Reading a minibinder interface on a DUF551 protein

A tryptophan on a short helix marks this site on a DUF551 domain-containing protein, with aromatic neighbours, acidic side chains and a stretch of strand nearby. The binder has 87 residues. All structures, and all judgements of whether binding rises, falls or holds, come from computation rather than experiment.

Target sequence: MTVINPIGYIKPERDPSGYWVHPDVPCLESNQEIEQWCDENNLECQAVYCQSDIDNFHPLWFSYFEEGDTNISAWEPTKPDGDGWFIAWIADNEDGPICMWVRPKNL

Starting binder sequence: QFFFSSSDDDLFGISPEKQIEDFTNVYQRMAFRKEANGGKLTEVRREFVERNIRRILRILRNTPGLSPEQRRQLIILLIQLIELLEQ

A model of the two together, with the target as the first chain:
Amino acid sequence: MTVINPIGYIKPERDPSGYWVHPDVPCLESNQEIEQWCDENNLECQAVYCQSDIDNFHPLWFSYFEEGDTNISAWEPTKPDGDGWFIAWIADNEDGPICMWVRPKNL
Amino acid sequence: QFFFSSSDDDLFGISPEKQIEDFTNVYQRMAFRKEANGGKLTEVRREFVERNIRRILRILRNTPGLSPEQRRQLIILLIQLIELLEQ
């Protein structure tokens, strides 16, 4: 095992609007910082965009994307294929809501 | 703070085919809303269209694995979204 600062599963405690950041995730302000953090912690990282994840009838199309309501508690991000994935954050960015899934890289 | 803003495909795991489908859906929704609203988009909907325009531009700029057909489809969608912003 080569993980220097292991991060593990914690059940997400999403706020009333549906956002959450894992307590062991540091402040990451750019894609470069995210990639570096994933590499430094030996993590496979995969983002899921809300806009791409929800079906055409999902209420967030109207409330979030079309009307600007920031509450995303109705979104249940889809877990990527494979074992070991857990959520690192559910956050808003310039492209809308995003969920970052992470898992330890295999040796 | 913003944690992730790029549509660089390696971190997102979203295929260009899926992204093109998503942008097509955005165009169809916003075109419908514009027509239903007397040919106008609300400010929030204009901002949503503009967000998707910027996302397409980032994909065209930053995605080396796009096929010529995928690039053409993204350019068509870009033009369509820009046309929605015209009043």

Each variant is made from the running best, initially the starting binder, and compared with it. Changed residues are the binder's, and the partners they touch are the target's.

Q: Loop residue Phe12 rests on Ala47, Tyr49 and Ile98, while Arg45 in helix 2 lies against Glu66 and pairs with Glu67. How does F12W/R45H look for binding?

A: Poor; predicted binding deteriorates sharply. Trp12 keeps Ala47 but trades Tyr49 and Ile98 for a patch including Ile34 and Met100. His45 still touches Glu66 but, being shorter and mostly neutral, loses the salt bridge. Either change could be responsible.

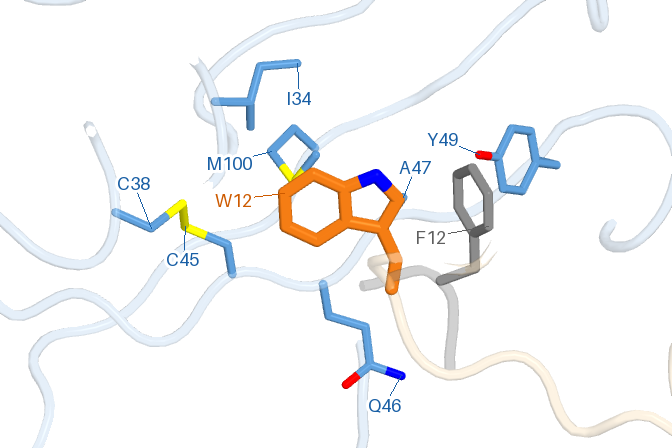
F12W near target Ile34, Ala47, Tyr49 and Met100, with the old side chain gray, the new one orange and target residues blue. These views use one predicted model apiece and draw its polar contacts as dashes; a bond that most other predictions lack is treated as absent in the text.

Q: Ile14 in the loop and Arg55 in helix 2 both lean on Tyr49. Does I14M/R55Y make the binder stick better?

A: No, it is predicted to make binding much worse. No reliable bound arrangement emerges, so contacts cannot explain why. The running best stays.

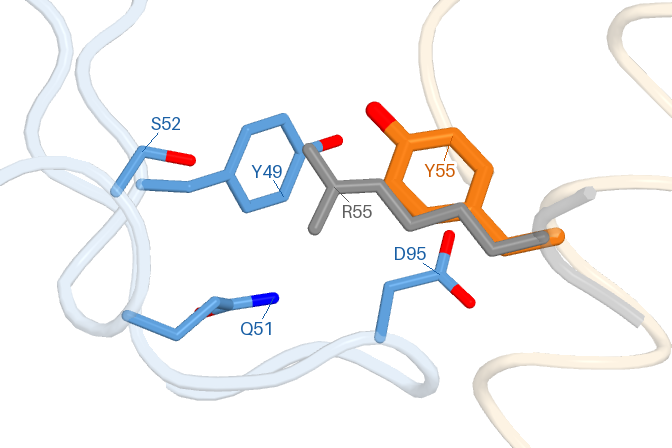
R55Y with target Tyr49, Gln51, Ser52 and Asp95.

Q: Phe3 and Ser5, in the N-terminal loop, have no lasting partners. Might F3K/S5Q be expected to bind more poorly?

A: No; binding should be similar. Lys3 stays free and Gln5 makes a backbone hydrogen bond with Asn31, apparently worth little. Neither change is kept.

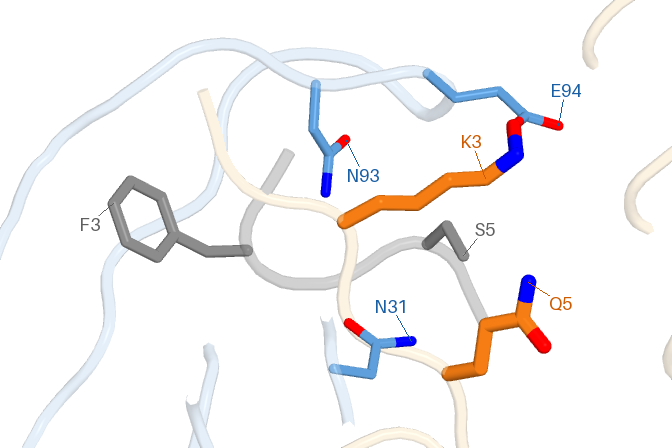
F3K/S5Q near target Asn31, Asn93 and Glu94, with the old binder laid onto the new pose.

Q: In the loop, Gln1 is free, Ser6 grazes Asn31 and Ile14 meets Tyr49; Arg45 pairs with Glu67. Is binding lost with Q1V/S6D/I14F/R45Q?

A: Yes, predicted binding declines. Val1 and Asp6 alter no contacts, Phe14 lies on Ser52 instead of Tyr49, and Gln45 hydrogen-bonds to the Glu66 backbone. That neutral bond may be a poor substitute for the salt bridge, though no change is isolated.

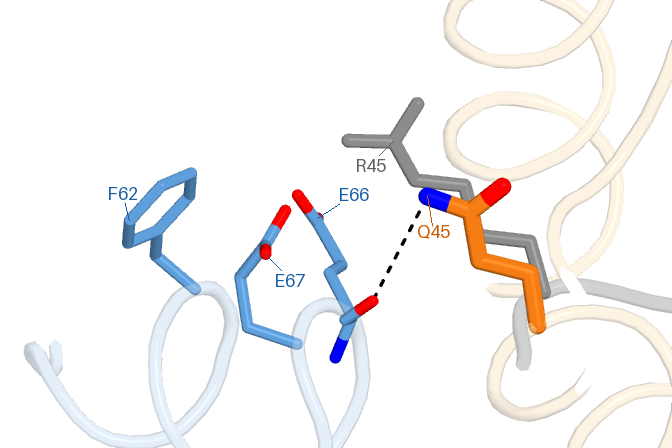
R45Q with target Phe62, Glu66 and Glu67.

Q: Phe48 in helix 2 nestles against Gln51, Trp61 and Phe65, a turn from Arg45 and its partner Glu67. What is the outlook for R45H/F48Y?

A: Severely impaired binding is predicted, with no dependable placement on the target. Removing the positive charge beside the glutamates is a possible cause, but the ring changes too.

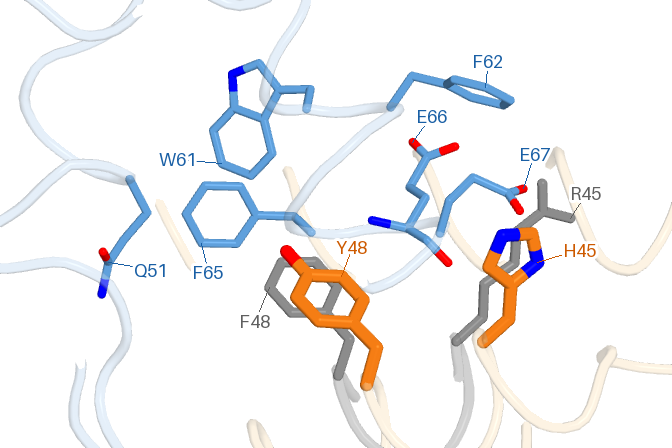
R45H/F48Y with target Gln51, Trp61, Phe65, Glu66 and Glu67.

Q: Ser5 has no regular partner, and Phe48 contacts Gln51, Trp61 and Phe65. Does S5M/F48Y bind better or worse than the running best?

A: Neither; the prediction is about the same, and the variant is set aside. Met5 brushes Ser30, Asn31 and Ile34. Tyr48 keeps Phe65, leaves Trp61 and hydrogen-bonds to Gln51. As the binder shifts, its Arg54 gains a salt bridge to Glu94 while its Arg51 releases Glu94 and Asp95. Tyrosine seems tolerable, which casts suspicion on R45H in the previous variant.

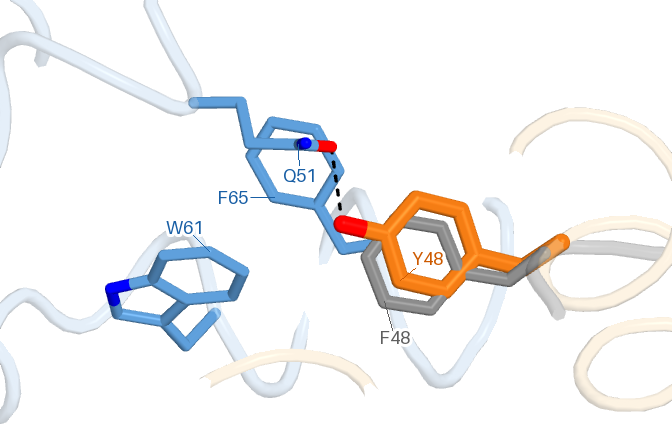
F48Y with target Gln51, Trp61 and Phe65.

Q: In the loop, Phe4 is unengaged, while Leu11 touches Glu35 and bonds backbone to backbone with Ala47. In helix 2, Val44 touches Glu67 and Arg58 pairs with Glu94 and Asp95. How does F4Y/L11W/V44M/R58Q look?

A: Poor; computed binding falls steeply, and the complex is too uncertain to read. Glutamine cannot form Arg58's salt bridges, but that is only one candidate explanation.

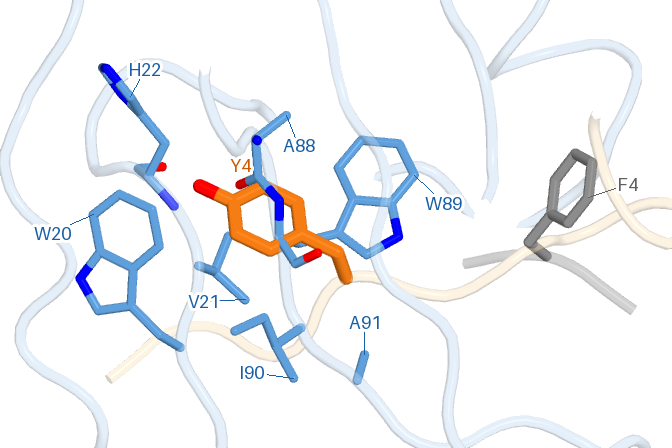
F4Y, with the variant laid onto the earlier pose, near target Trp20, Val21, Trp89 and Ile90.

Q: Phe12 covers Ala47, Tyr49 and Ile98, and Asp22 in helix 1 hydrogen-bonds to Ser52. Val44 meets Glu67, and Phe48 meets Gln51, Trp61 and Phe65. Does F12E/D22Q/V44Y/F48V improve the grip?

A: No, far weaker binding is expected, and no convincing complex forms. Putting a charge on Phe12's nonpolar patch while shrinking Phe48 could be costly, but the four effects cannot be separated.

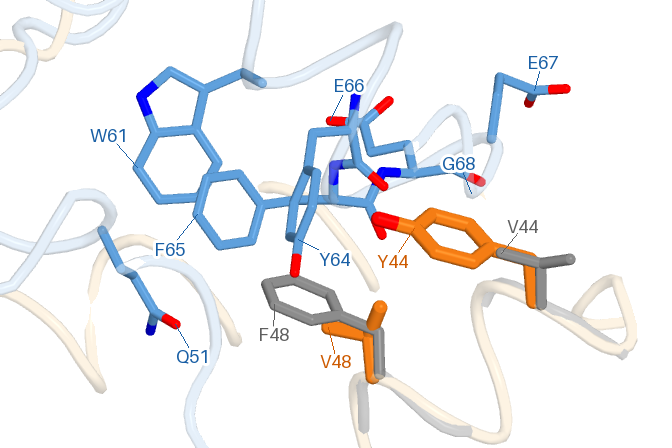
V44Y/F48V, with the variant laid onto the earlier pose, near target Trp61, Phe65 and Glu67.

Q: Phe12 and Ile14 share Tyr49, Arg33 in helix 1 pairs with Glu66, and Arg45 pairs with Glu67. Might F12Y/I14A/R33I/R45Q bind more poorly?

A: Yes, much poorer binding is expected. Tyr12 retains only Ala47, and Ala14 hardly reaches Ser52. Ile33 touches Glu66 and Gln45 bonds to its backbone, but both salt bridges vanish, as does the one from binder Arg58 to Glu94. Thinner packing and lost charge pairs probably outweigh a new bond from binder Arg55 to Gln51.

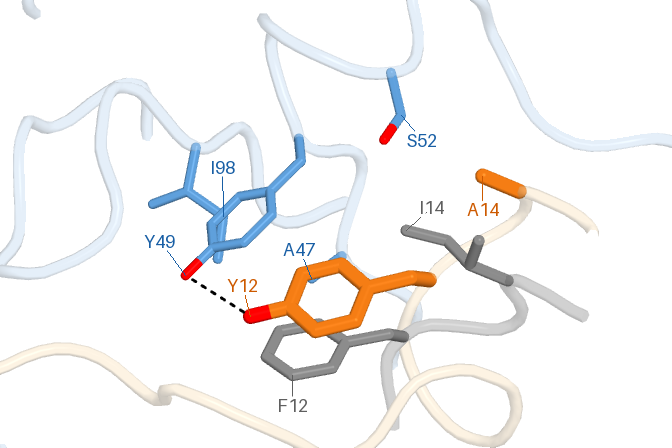
F12Y/I14A with target Ala47, Tyr49, Ser52 and Ile98.

Q: Phe4 has no stable contact. Arg29 in helix 1 bonds to the Asn56 backbone, lies on Trp61 and pairs with Glu66. Is binding lost with F4L/R29E?

A: Yes, predicted binding drops heavily, leaving no trustworthy structure. A glutamate facing Glu66 would replace attraction with repulsion, making R29E the likelier cause.

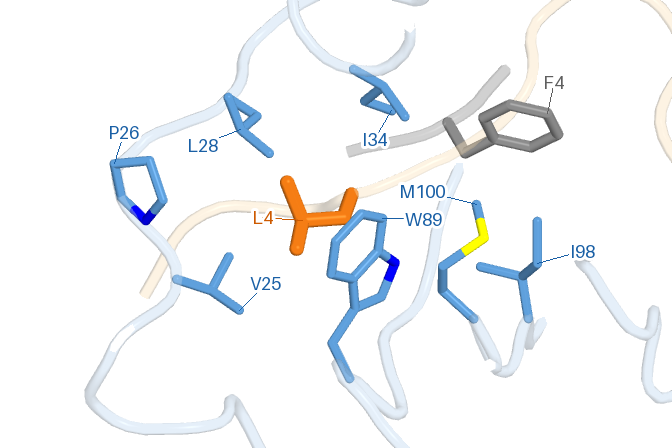
F4L, with the variant laid onto the earlier pose, near target Leu28, Ile34, Trp89 and Met100.

Q: Loop residue Gly13 skims Gln46, and Arg55 rests on Tyr49. How would you characterise G13S/R55Y?

A: Binding is predicted to be badly impaired, with no settled position for the binder. Both variants containing R55Y fare this way, suggesting that a flexible, positive side chain suits the spot better than a ring, although neither tests it alone.

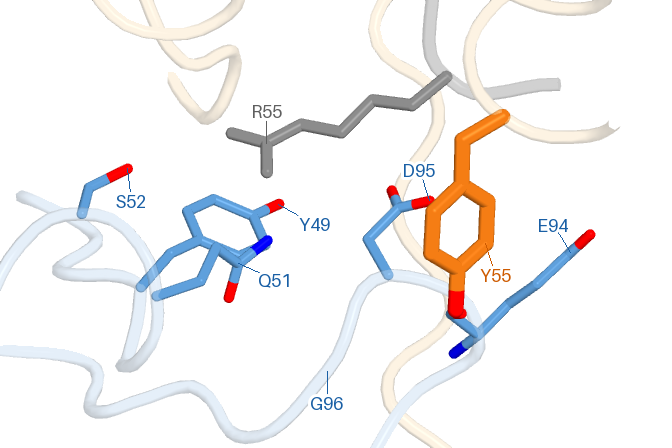
R55Y with target Tyr49, Gln51, Glu94 and Asp95.

Q: Phe3 has no consistent partner, while Asp22 touches and hydrogen-bonds to Ser52. Does F3R/D22Q bind better or worse than the running best?

A: Better; predicted binding improves, and this becomes the running best. Arg3 lies against Asn93, and Gln22 reaches the Gln51 backbone. The binder resettles: its Phe12 leaves Ala47 and makes a backbone bond with Ser52, which its Ile14 now touches, while its Lys18 and Arg29 lose bonds to the target backbone. A longer, neutral residue at 22 may suit this acidic target, though D22Q also appeared in a much weaker variant with three other changes.

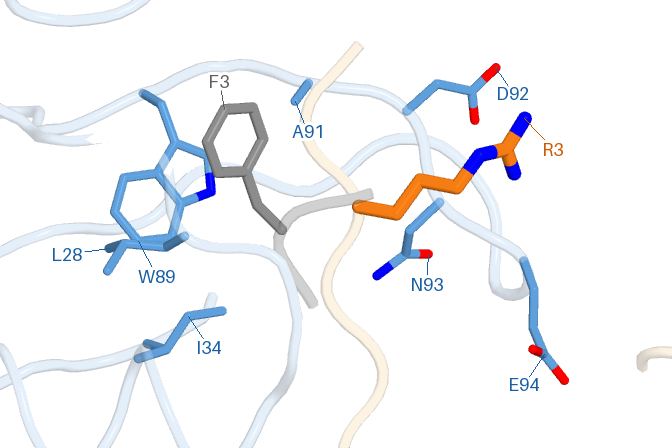
F3R near target Trp89, Asp92, Asn93 and Glu94.

Q: Arg3 touches Asn93, and Phe4 now rests on Met100 and makes a backbone bond with Asn93. Loop residue Asp8 sits near like-charged Glu35, and Val44 touches Glu67. How does R3M/F4M/D8E/V44L look?

A: Poor; modelled binding is far weaker, with no credible docking. Losing the newly engaged Phe4 ring may matter, and Glu8 keeps the negative charge, but the cause is unresolved.

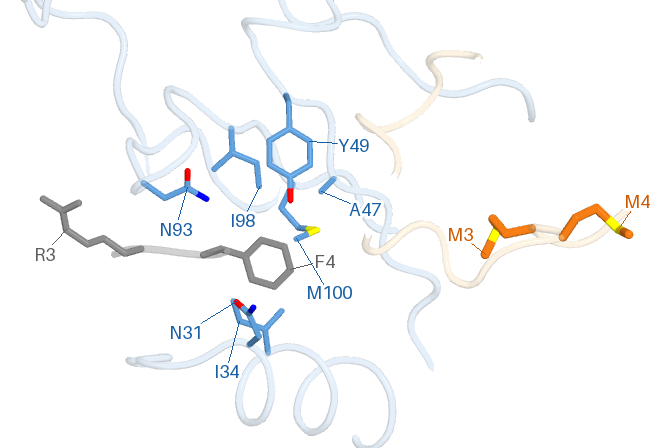
R3M/F4M, with the variant laid onto the earlier pose, near target Ile34, Asn93 and Met100.

Q: Arg3 contacts Asn93, while Arg29 lies on Trp61 and pairs with Glu66. Does R3F/R29V make the binder hold on better?

A: No, binding is predicted to be much worse, and the binder finds no clear seat. Valine lacks arginine's reach and charge, so this result, like that with R29E, points to a need for Arg29.

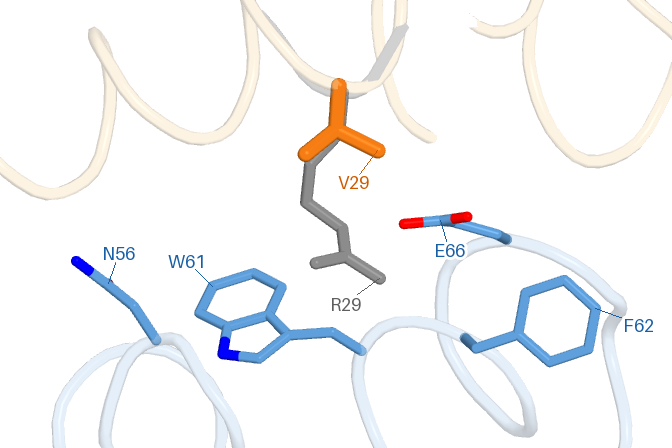
R29V, with the variant laid onto the earlier pose, near target Asn56, Trp61, Phe62 and Glu66.

Q: In the loop, Arg3 touches Asn93, Asp9 is free and Ile14 meets Ser52; Phe48 sits on Trp61 and Phe65. Might R3F/D9G/I14L/F48L bind more poorly?

A: No; it should bind better, and it becomes the running best. Phe3 and Gly9 have no steady partners, Leu14 keeps Ser52, and Leu48 keeps only Phe65. Binder Gln22 engages Gln51 more fully and binder Val44 adds Gly68. Removing an acid or trimming position 48 may help the fit, but neither is isolated. Arg3 appears dispensable, which further implicates R29V in the previous variant.

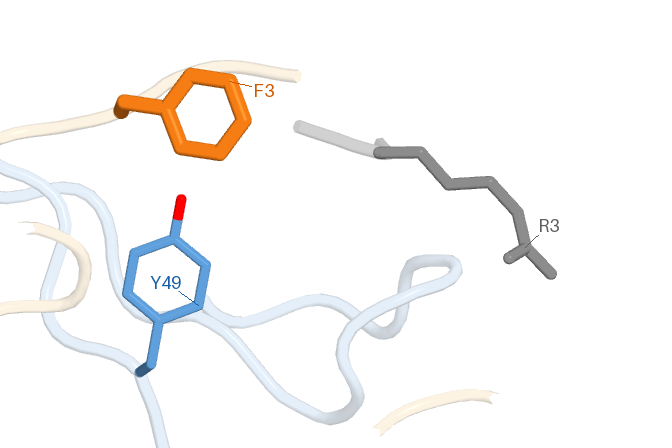
R3F with target Tyr49, the old binder laid onto the new pose.

Q: In helix 2, Val44 touches Glu67 and Gly68, and Asn52 hydrogen-bonds to Gln51. Is binding lost with V44P/N52Q?

A: No, it is predicted to be preserved. Pro44 and Gln52 keep the same partners, perhaps because compactness and an amide suffice. Binder Arg29 slips off Trp61 and binder Arg55 loses its bond to the Asp95 backbone. The changes are not kept.

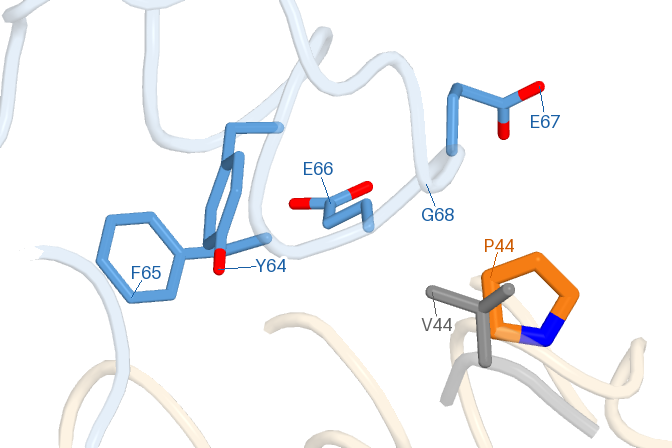
V44P with target Phe65, Glu66, Glu67 and Gly68.

The overall best carries D9G/I14L/D22Q/F48L, with position 3 back to phenylalanine. It is predicted to bind far better than the start, through a confidently modelled interface.

Final binder sequence: QFFFSSSDGDLFGLSPEKQIEQFTNVYQRMAFRKEANGGKLTEVRRELVERNIRRILRILRNTPGLSPEQRRQLIILLIQLIELLEQ

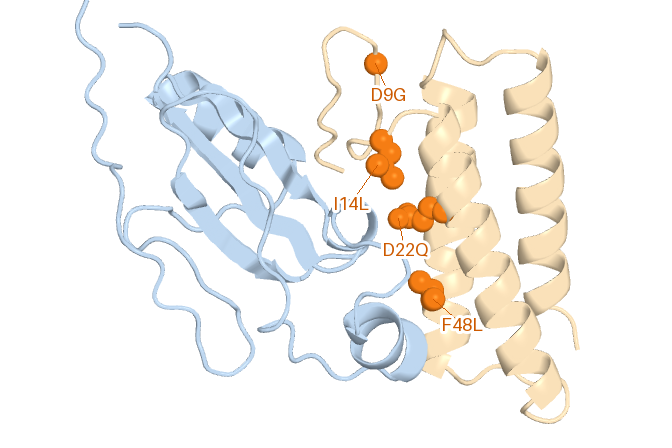
The final complex, target pale blue and binder pale orange, with side chains that differ from the start as orange spheres.

The predictions favor a binder that meets this target's acids with arginines: Arg29 and Arg33 at Glu66, Arg45 at Glu67, and Arg58 at Glu94 and Asp95, supported by binder Arg51, Arg54 and Arg55. They favor amides at binder positions 22 and 52 facing Gln51, and at 25 facing Asn56. Nonpolar contact comes from binder Phe2 and Phe4 around Met100, Phe12 on Tyr49, Leu14 on Ser52 and Leu48 on Phe65, with a compact residue at 44.

They disfavor replacing arginine at 29, 45 or 55, exchanging Phe12, and adding bulk at 44. Each warning rests on variants with several changes, so it is an inference about the position rather than a verdict on one substitution.